The target is a bacterial PPC domain-containing protein.

Target sequence: MMNYKRIDDKIYISVDKGEFINQKLLEVSEIESLTSGWISGLGAISDVEIAYYDIDEKIYVKKIYDEDYELLSLTGNVTLLDQKPFIHTHISFSDTRFNAYGGHLFDAKVIAACELLILASPYKLNRKLNCNIGLSLWDL

Starting nanobody, numbered sequentially along the chain: QVQLQESGGGLVQAGGSLRLSCAASGSIFDIYYMGWYRQAPGKQREFVAISSDRYTIYAGSVKGRFTISRDNAKNTVYLQMNSLEPEDTAVYYCNVVTPRGSYWGQGTQVTVSA

The two are predicted to dock like this:
């Protein structure tokens, strides 16, 4: 079974049941030697770890959602951090009662299917620590 | 100030085993993953294994022979290397990735003799 296929700048990824989204994005990014790209996707997930960045404490406040959810949207990018691919994603997802949640994604497990698209670019987009914010941001 | 210290490298004969460890000190929050990379003479640094709280990933060349594990209470990652081959000879580097940055240890030499 083909996990992903690249056609020019487009990388189509199908994440299998039991695999983790950011983990798969990182694997593909390393195999394809990506230096920048934009990511979008949707699917079905569980074991969701999301967070909200506390700007004052400079830490993520994390929460785990361990039921079954619809992944409504994933938006993110791949860039370089210390010359390696670095995945940054946010998601929105809904439960069986159609309540919606969302946040910065640490990772989530696929329970049926998850379909992702990376729009890759040859631009070497590096991240650099911004000490005031406490995060490695795009170094443009 | 995150600091990483590898240990456990050395000289071993082919077929042998080594266990690497890497202790992270300082204030570390929001770890995406910890892992191991290696660099053989004249080659680029290559992926060996990574571990998050939820999963592990291995390079194809080490799958089935190496095992990564973590002790989150000690911020320590381990690499058990079994059935070592001369091609595993390299400097092994510990890596921690967070939203703040990617941190590396100084490396520990692993040498596998025929």
């Amino acid at each position: 079974m083909m996990n992903y296929k690249r056609i020019d700048d487009k990388i189509y990824i199908s994440v299998d049941k039991g695999e983790f989204i950011n983990q798969k994005l990182l694997e593909v990014s390393e195999i394809e030697s990506l230096t920048s790209g934009w990511i979008s996707g949707l699917g079905a997930i569980s074991d969701v770890e999301i967070a909200y960045y506390d700007i004052d404490e400079k830490i993520y406040v994390k929460k785990i959602y361990d039921e079954d959810y619809e992944l409504l949207s994933l938006t993110g990018n791949v860039t370089l951090l210390d010359q390696k691919p670095f995945i940054h994603t946010h998601i929105s997802f809904s439960d069986t009662r159609f309540n919606a949640y969302g946040g910065h994604l640490f990772d989530a497990k696929v329970i049926a299917a998850c379909e992702l698209l990376i729009l890759a670019s040859p631009y070497k987009l590096n991240r650099k620590l911004n000490c005031n914010i406490g995060l490695s941001l795009w170094d443009l | 100030q995150v600091q990483l210290q590898e240990s456990g490298g050395g000289l071993v004969q082919a077929g042998g085993s080594l266990r690497l460890s890497c202790a992270a000190s300082g204030s570390i929050f929001d770890i995406y993953y910890m892992g191991w990379y290696r660099q053989a003479p004249g080659k680029q640094r290559e992926f060996v294994a990574i571990s998050s709280d939820r999963y592990t990933i291995y390079a194809g060349s080490v799958k089935g022979r190496f095992t990564i594990s973590r002790d989150n209470a000690k911020n320590t990652v381990y690499l058990q290397m079994n059935s070592l081959e001369p091609e595993d000879t390299a400097v092994y580097y510990c890596n921690v990735v967070t939203p703040r940055g990617s941190y590396w240890g100084q490396g520990t030499q692993v040498t596998v003799s025929a």

Nothing here was measured: the structures and the effects on binding all come from computational prediction.

The first variant is Ile57Arg in the nanobody's CDR2, where isoleucine rests against Gln23 and Glu27 on a target helix. The result is a predicted gain in affinity, making this the best design so far. Arginine keeps both contacts, hydrogen-bonds to Gln23 and forms a salt bridge with the target's Glu30. A long, positive side chain probably suits this acidic stretch.

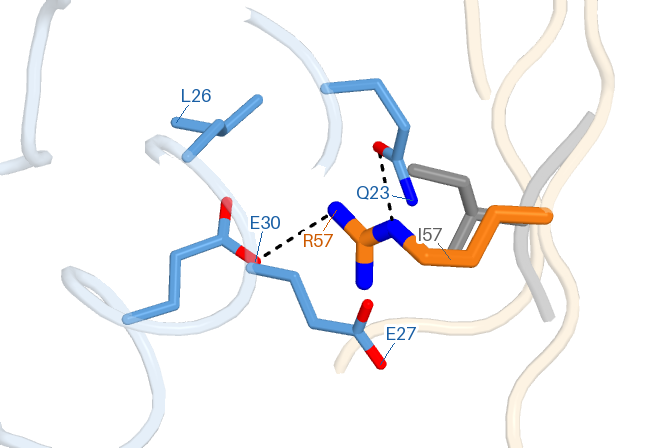
Ile57Arg, with the old side chain in gray, the new one in orange, and the target's Gln23, Leu26, Glu27 and Glu30 in blue. The close-ups each come from a single predicted structure, whose polar contacts are dashed; the discussion ignores those that don't recur across predictions.

Asp30Ser changes a CDR1 residue that hydrogen-bonds to the backbone of the target's Tyr60 and packs against Tyr60 and Phe106. It is predicted to hurt binding badly. No reliable pose emerges, perhaps because serine is too short to make the bond while touching both rings.

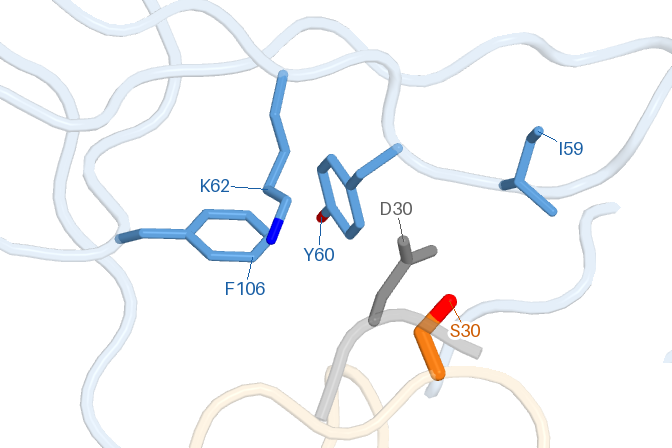
Asp30Ser beside the target's Tyr60 and Phe106.

Tyr55Asp replaces a CDR2 ring lying against the target's Phe20 and Gln23. Compared with the best design so far, predicted binding is much weaker. The nanobody cannot be placed with confidence, and the ring's packing may be hard to spare in this version of the loop.

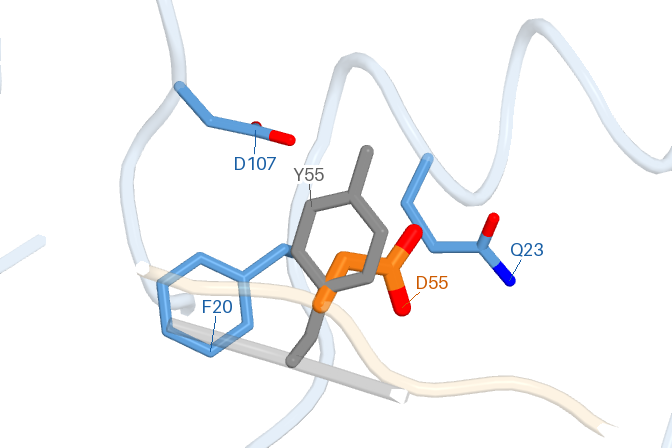
Tyr55Asp laid onto the earlier design's pose, near the target's Phe20, Gln23 and Asp107.

The next variant combines Asp30Glu, Ile31Pro, Val97Tyr and Arg100Gln. Asp30 sits at the target's Tyr60 and Phe106, and Ile31 grazes Phe106. In CDR3, Val97 touches the target's Phe86, while Arg100 lies against Leu129 and Gly134 and hydrogen-bonds to Gly134 and Ser136. The modelled interface is plausibly far less stable. Glu30 loses the Tyr60 bond, and Gln100 trades Leu129 and Gly134 for Leu135. Tyr97 gains the target's Leu26 and Ile87, but the nanobody's Tyr32 leaves Phe86. The loss cannot be pinned on one replacement from this alone.

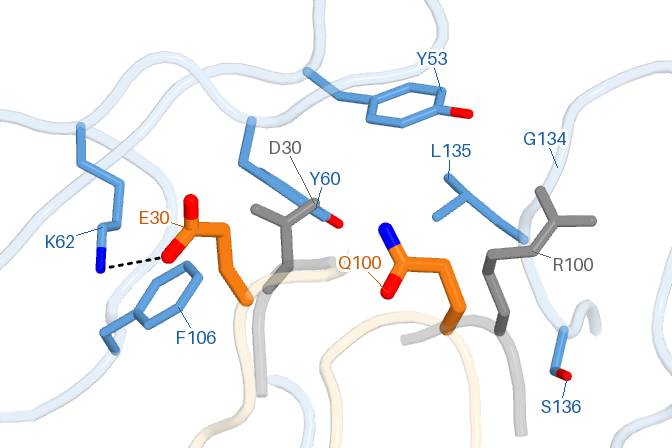
Arg100Gln and Asp30Glu, with the target's Tyr60, Lys62, Phe106, Gly134, Leu135 and Ser136.

Arg100Gln by itself changes only the CDR3 residue at the target's Leu129, Gly134 and Ser136. It gives a large loss of predicted affinity. With no dependable pose, the reason is an inference: arginine's reach and hydrogen-bonding tip probably matter here. This replacement could be enough to explain the previous result.

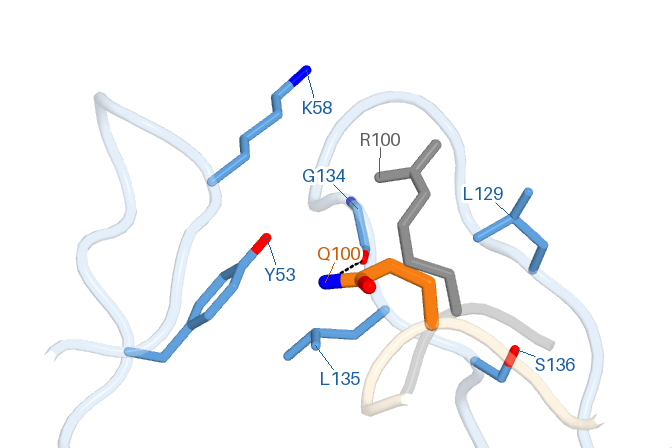
Arg100Gln near the target's Leu129, Gly134, Leu135 and Ser136.

Asp30Asn returns to the CDR1 position that meets the target's Tyr60 and Phe106. It is predicted to help binding and joins Arg57 in the best design so far. Asparagine keeps the same contacts, while the nanobody's Tyr37 loses a hydrogen bond to the target's Lys84, so contacts do not explain the gain. Possibly the site likes aspartate's shape better without the charge.

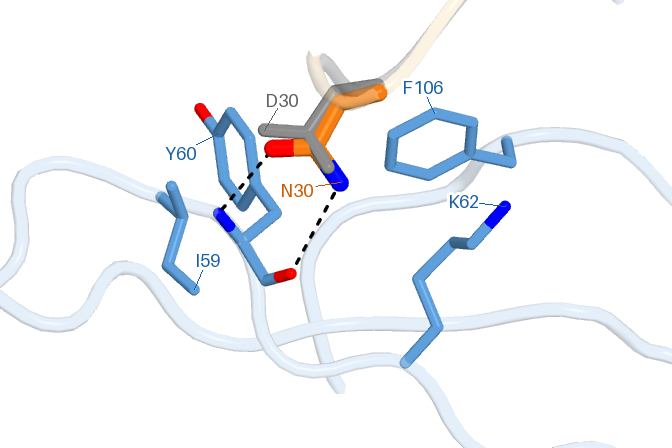
Asp30Asn beside the target's Tyr60 and Phe106.

Tyr32Arg swaps out a CDR1 ring that packs against the target's Phe86 and Phe106 and hydrogen-bonds to His104. Against the best design so far, computed binding is far weaker. No trustworthy pose is found. A flexible, charged side chain is probably a poor substitute for a ring among these aromatics.

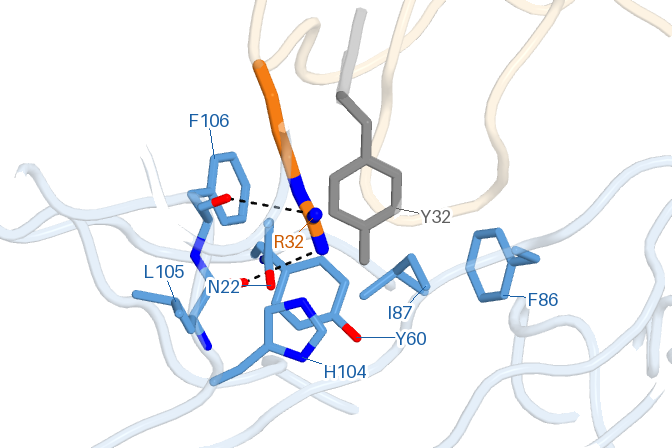
Tyr32Arg with the target's Phe86, His104 and Phe106.

Tyr32Arg now comes with Arg57Met, Val97Tyr and Gly101Ser. Besides the ring at position 32, these alter the nanobody's salt bridge to the target's Glu30, its valine on Phe86 and a glycine that skims Leu81 and Ser136. The predicted interface is plausibly much less stable. The pose is again uncertain, and since Tyr32Arg does this alone, little can be said about the other three.

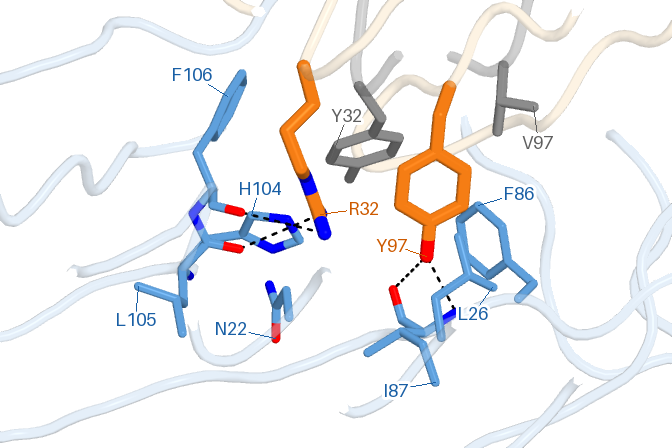
Tyr32Arg and Val97Tyr near the target's Leu26, Phe86, His104 and Phe106.

Phe29Lys changes a CDR1 residue whose only partner is the target's Ile59. Predicted affinity is about level, and the best design so far stays unchanged. Lysine also leans on Ile59, suggesting that its hydrocarbon stem can stand in for the ring.

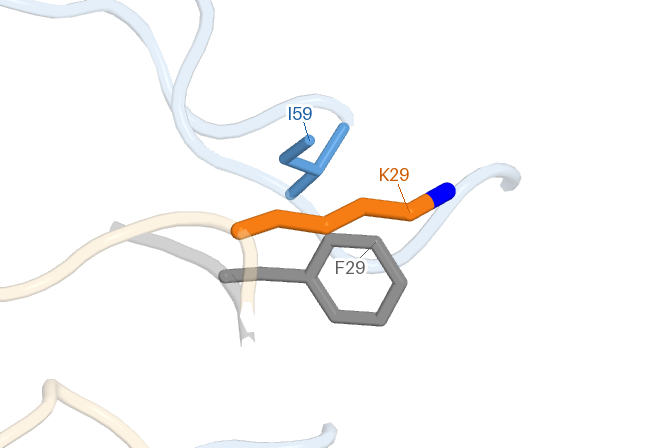
Phe29Lys next to the target's Ile59.

Tyr55Asp comes up again, this time with Asn30 present, removing the same ring from the target's Phe20 and Gln23. It is predicted to hurt binding severely. Again no pose is convincing, so the change in CDR1 apparently does not compensate.

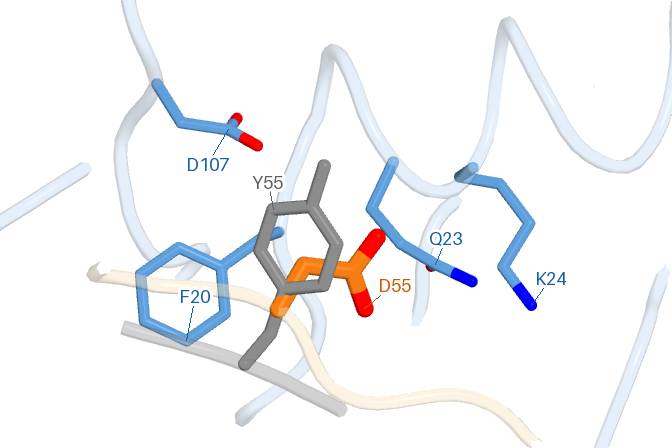
Tyr55Asp laid onto the earlier design's pose, with the target's Phe20, Gln23, Lys24 and Asp107.

Asn95Leu replaces a CDR3 residue that hydrogen-bonds to the target's Lys84. Predicted binding is much weaker than for the best design so far. The placement becomes unreliable, possibly because leucine offers the lysine's charged tip no polar partner.

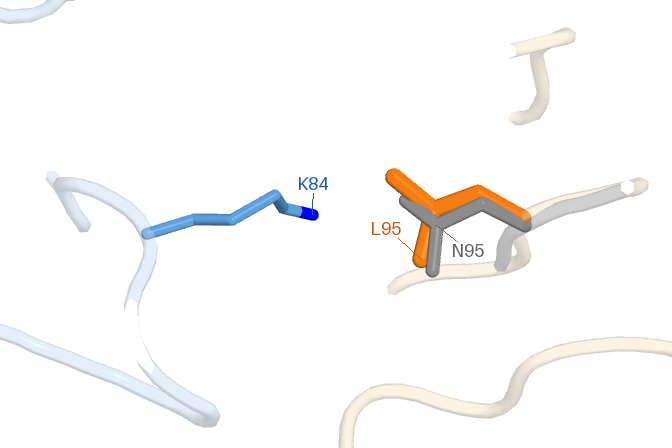
Asn95Leu laid onto the earlier design's pose, beside the target's Lys84.

Pro99Ala alters a CDR3 residue that packs against the target's Tyr60 and shares a backbone hydrogen bond with Ser136. The modelled interface is plausibly less stable. Alanine keeps the bond but loses Tyr60, so proline probably contributes packing, and perhaps stiffens the loop too.

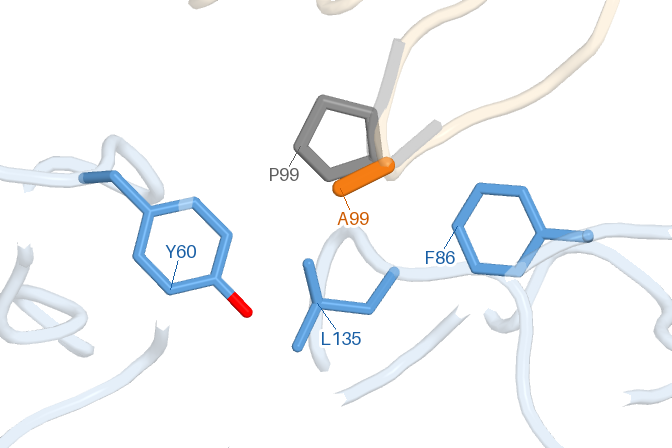
Pro99Ala with the target's Tyr60, Phe86 and Leu135.

Another variant combines Phe29Lys, Tyr55Asp, Thr56Pro and Val97Ile. Phe29 touches the target's Ile59, Tyr55 its Phe20 and Gln23, and Val97 its Phe86, while Thr56 has no consistent partner. Together they give a predicted affinity gain, and all four enter the best design so far. Lys29 and Ile97 keep the old contacts. Asp55 still packs against Phe20 and Gln23, its backbone now hydrogen-bonds to Gln23, and Pro56 brushes that same residue. The nanobody's Arg54, Arg57 and Ser102 gain hydrogen bonds to the target's Asp107, Gln23 and Asp82, respectively.

Since Tyr55Asp alone fares poorly twice, its effect appears to depend on context. The neighboring proline may hold CDR2 in a shape that accommodates aspartate, but no variant isolates that effect.

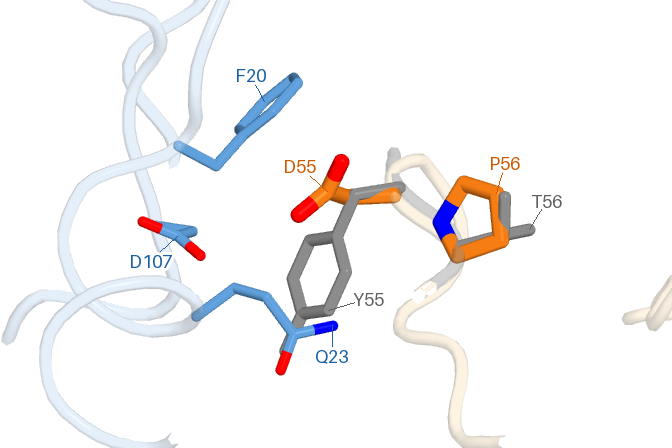
Tyr55Asp and Thr56Pro near the target's Phe20, Gln23 and Asp107.

Tyr32Val puts a small hydrophobic residue in place of the CDR1 ring that meets the target's Phe86, His104 and Phe106. It is predicted to hurt binding greatly. Valine retains only Phe106 and the pose shifts: the nanobody's Asn30 stops packing against Tyr60 and Phe106, and its Tyr33 moves from the target's Leu26 to Glu49. Taken with Tyr32Arg, this suggests that tyrosine's ring and hydroxyl help set the whole orientation.

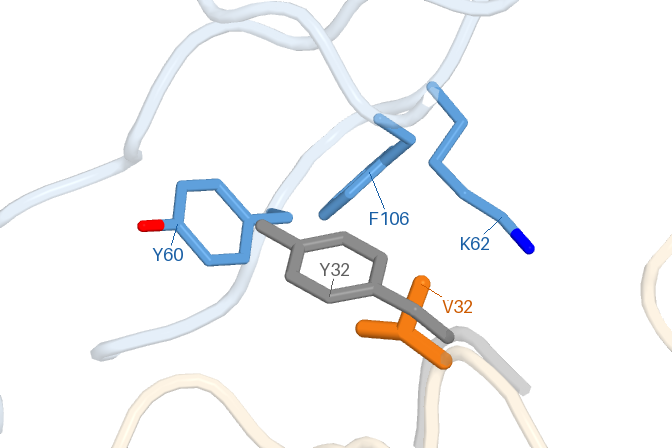
Tyr32Val with the old binder laid onto the new pose, near the target's Tyr60, Lys62 and Phe106.

Asn30His, Arg54Trp, Pro56Ala and Pro99Thr arrive together. Asn30 and Pro99 both touch the target's Tyr60, and Pro56 brushes its Gln23. Arg54, in CDR2, packs against the target's Phe20, forms a salt bridge with Glu49 and hydrogen-bonds to the backbones of Asp47 and Asp107. Relative to the best design so far, predicted binding is far weaker. No credible pose results. Losing the salt bridge or disturbing the Tyr60 contacts could be responsible, but the effects cannot be separated.

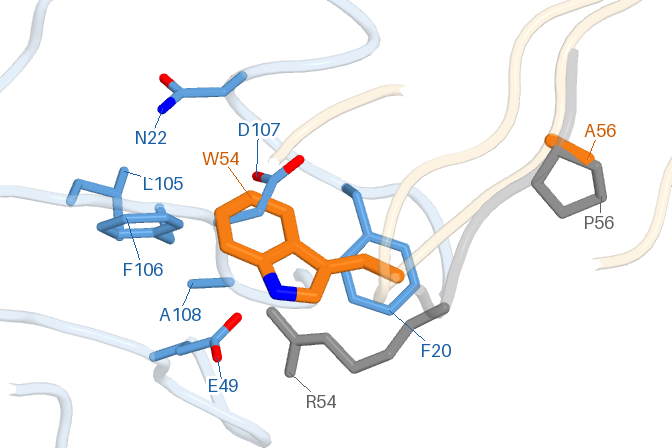
Arg54Trp and Pro56Ala laid onto the earlier design's pose, with the target's Phe20, Glu49 and Asp107.

The best design overall carries Phe29Lys, Asp30Asn, Tyr55Asp, Thr56Pro, Ile57Arg and Val97Ile. It has a confidently modelled interface and is predicted to bind far better than the starting nanobody.

Final sequence: QVQLQESGGGLVQAGGSLRLSCAASGSIKNIYYMGWYRQAPGKQREFVAISSDRDPRYAGSVKGRFTISRDNAKNTVYLQMNSLEPEDTAVYYCNVITPRGSYWGQGTQVTVSA

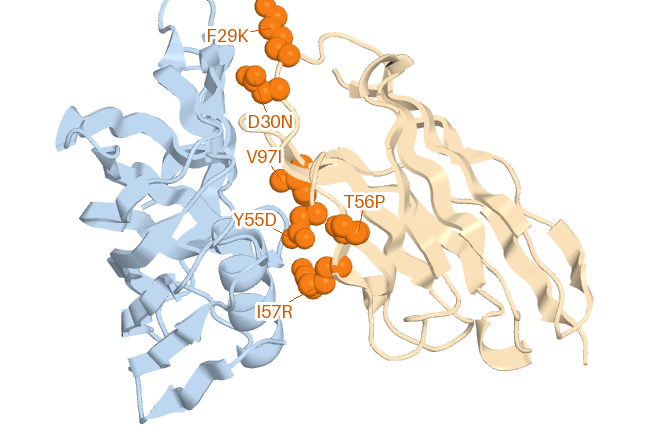
The final complex, with the target in pale blue, the binder in pale orange and the side chains that differ from the start as orange spheres.

On the target's aromatic patch of Tyr60, Phe86, His104 and Phe106, the predictions favor a binder with tyrosine at 32, asparagine at 30, proline at 99 and valine or isoleucine at 97. Around that patch they favor arginine at 57 for the target's Glu27 and Glu30, arginine at 100 for its Leu129 and Gly134, and polar asparagine over leucine at 95 near its Lys84. The binder's Arg54 also looks well matched to the target's Glu49, though it is never changed alone. Position 29 accepts phenylalanine or lysine.

The predictions argue against arginine or valine at 32, serine at 30, alanine at 99 and glutamine at 100. They also disfavor aspartate at 55 as a lone replacement, accepting it only in the company of Lys29, Pro56 and Ile97.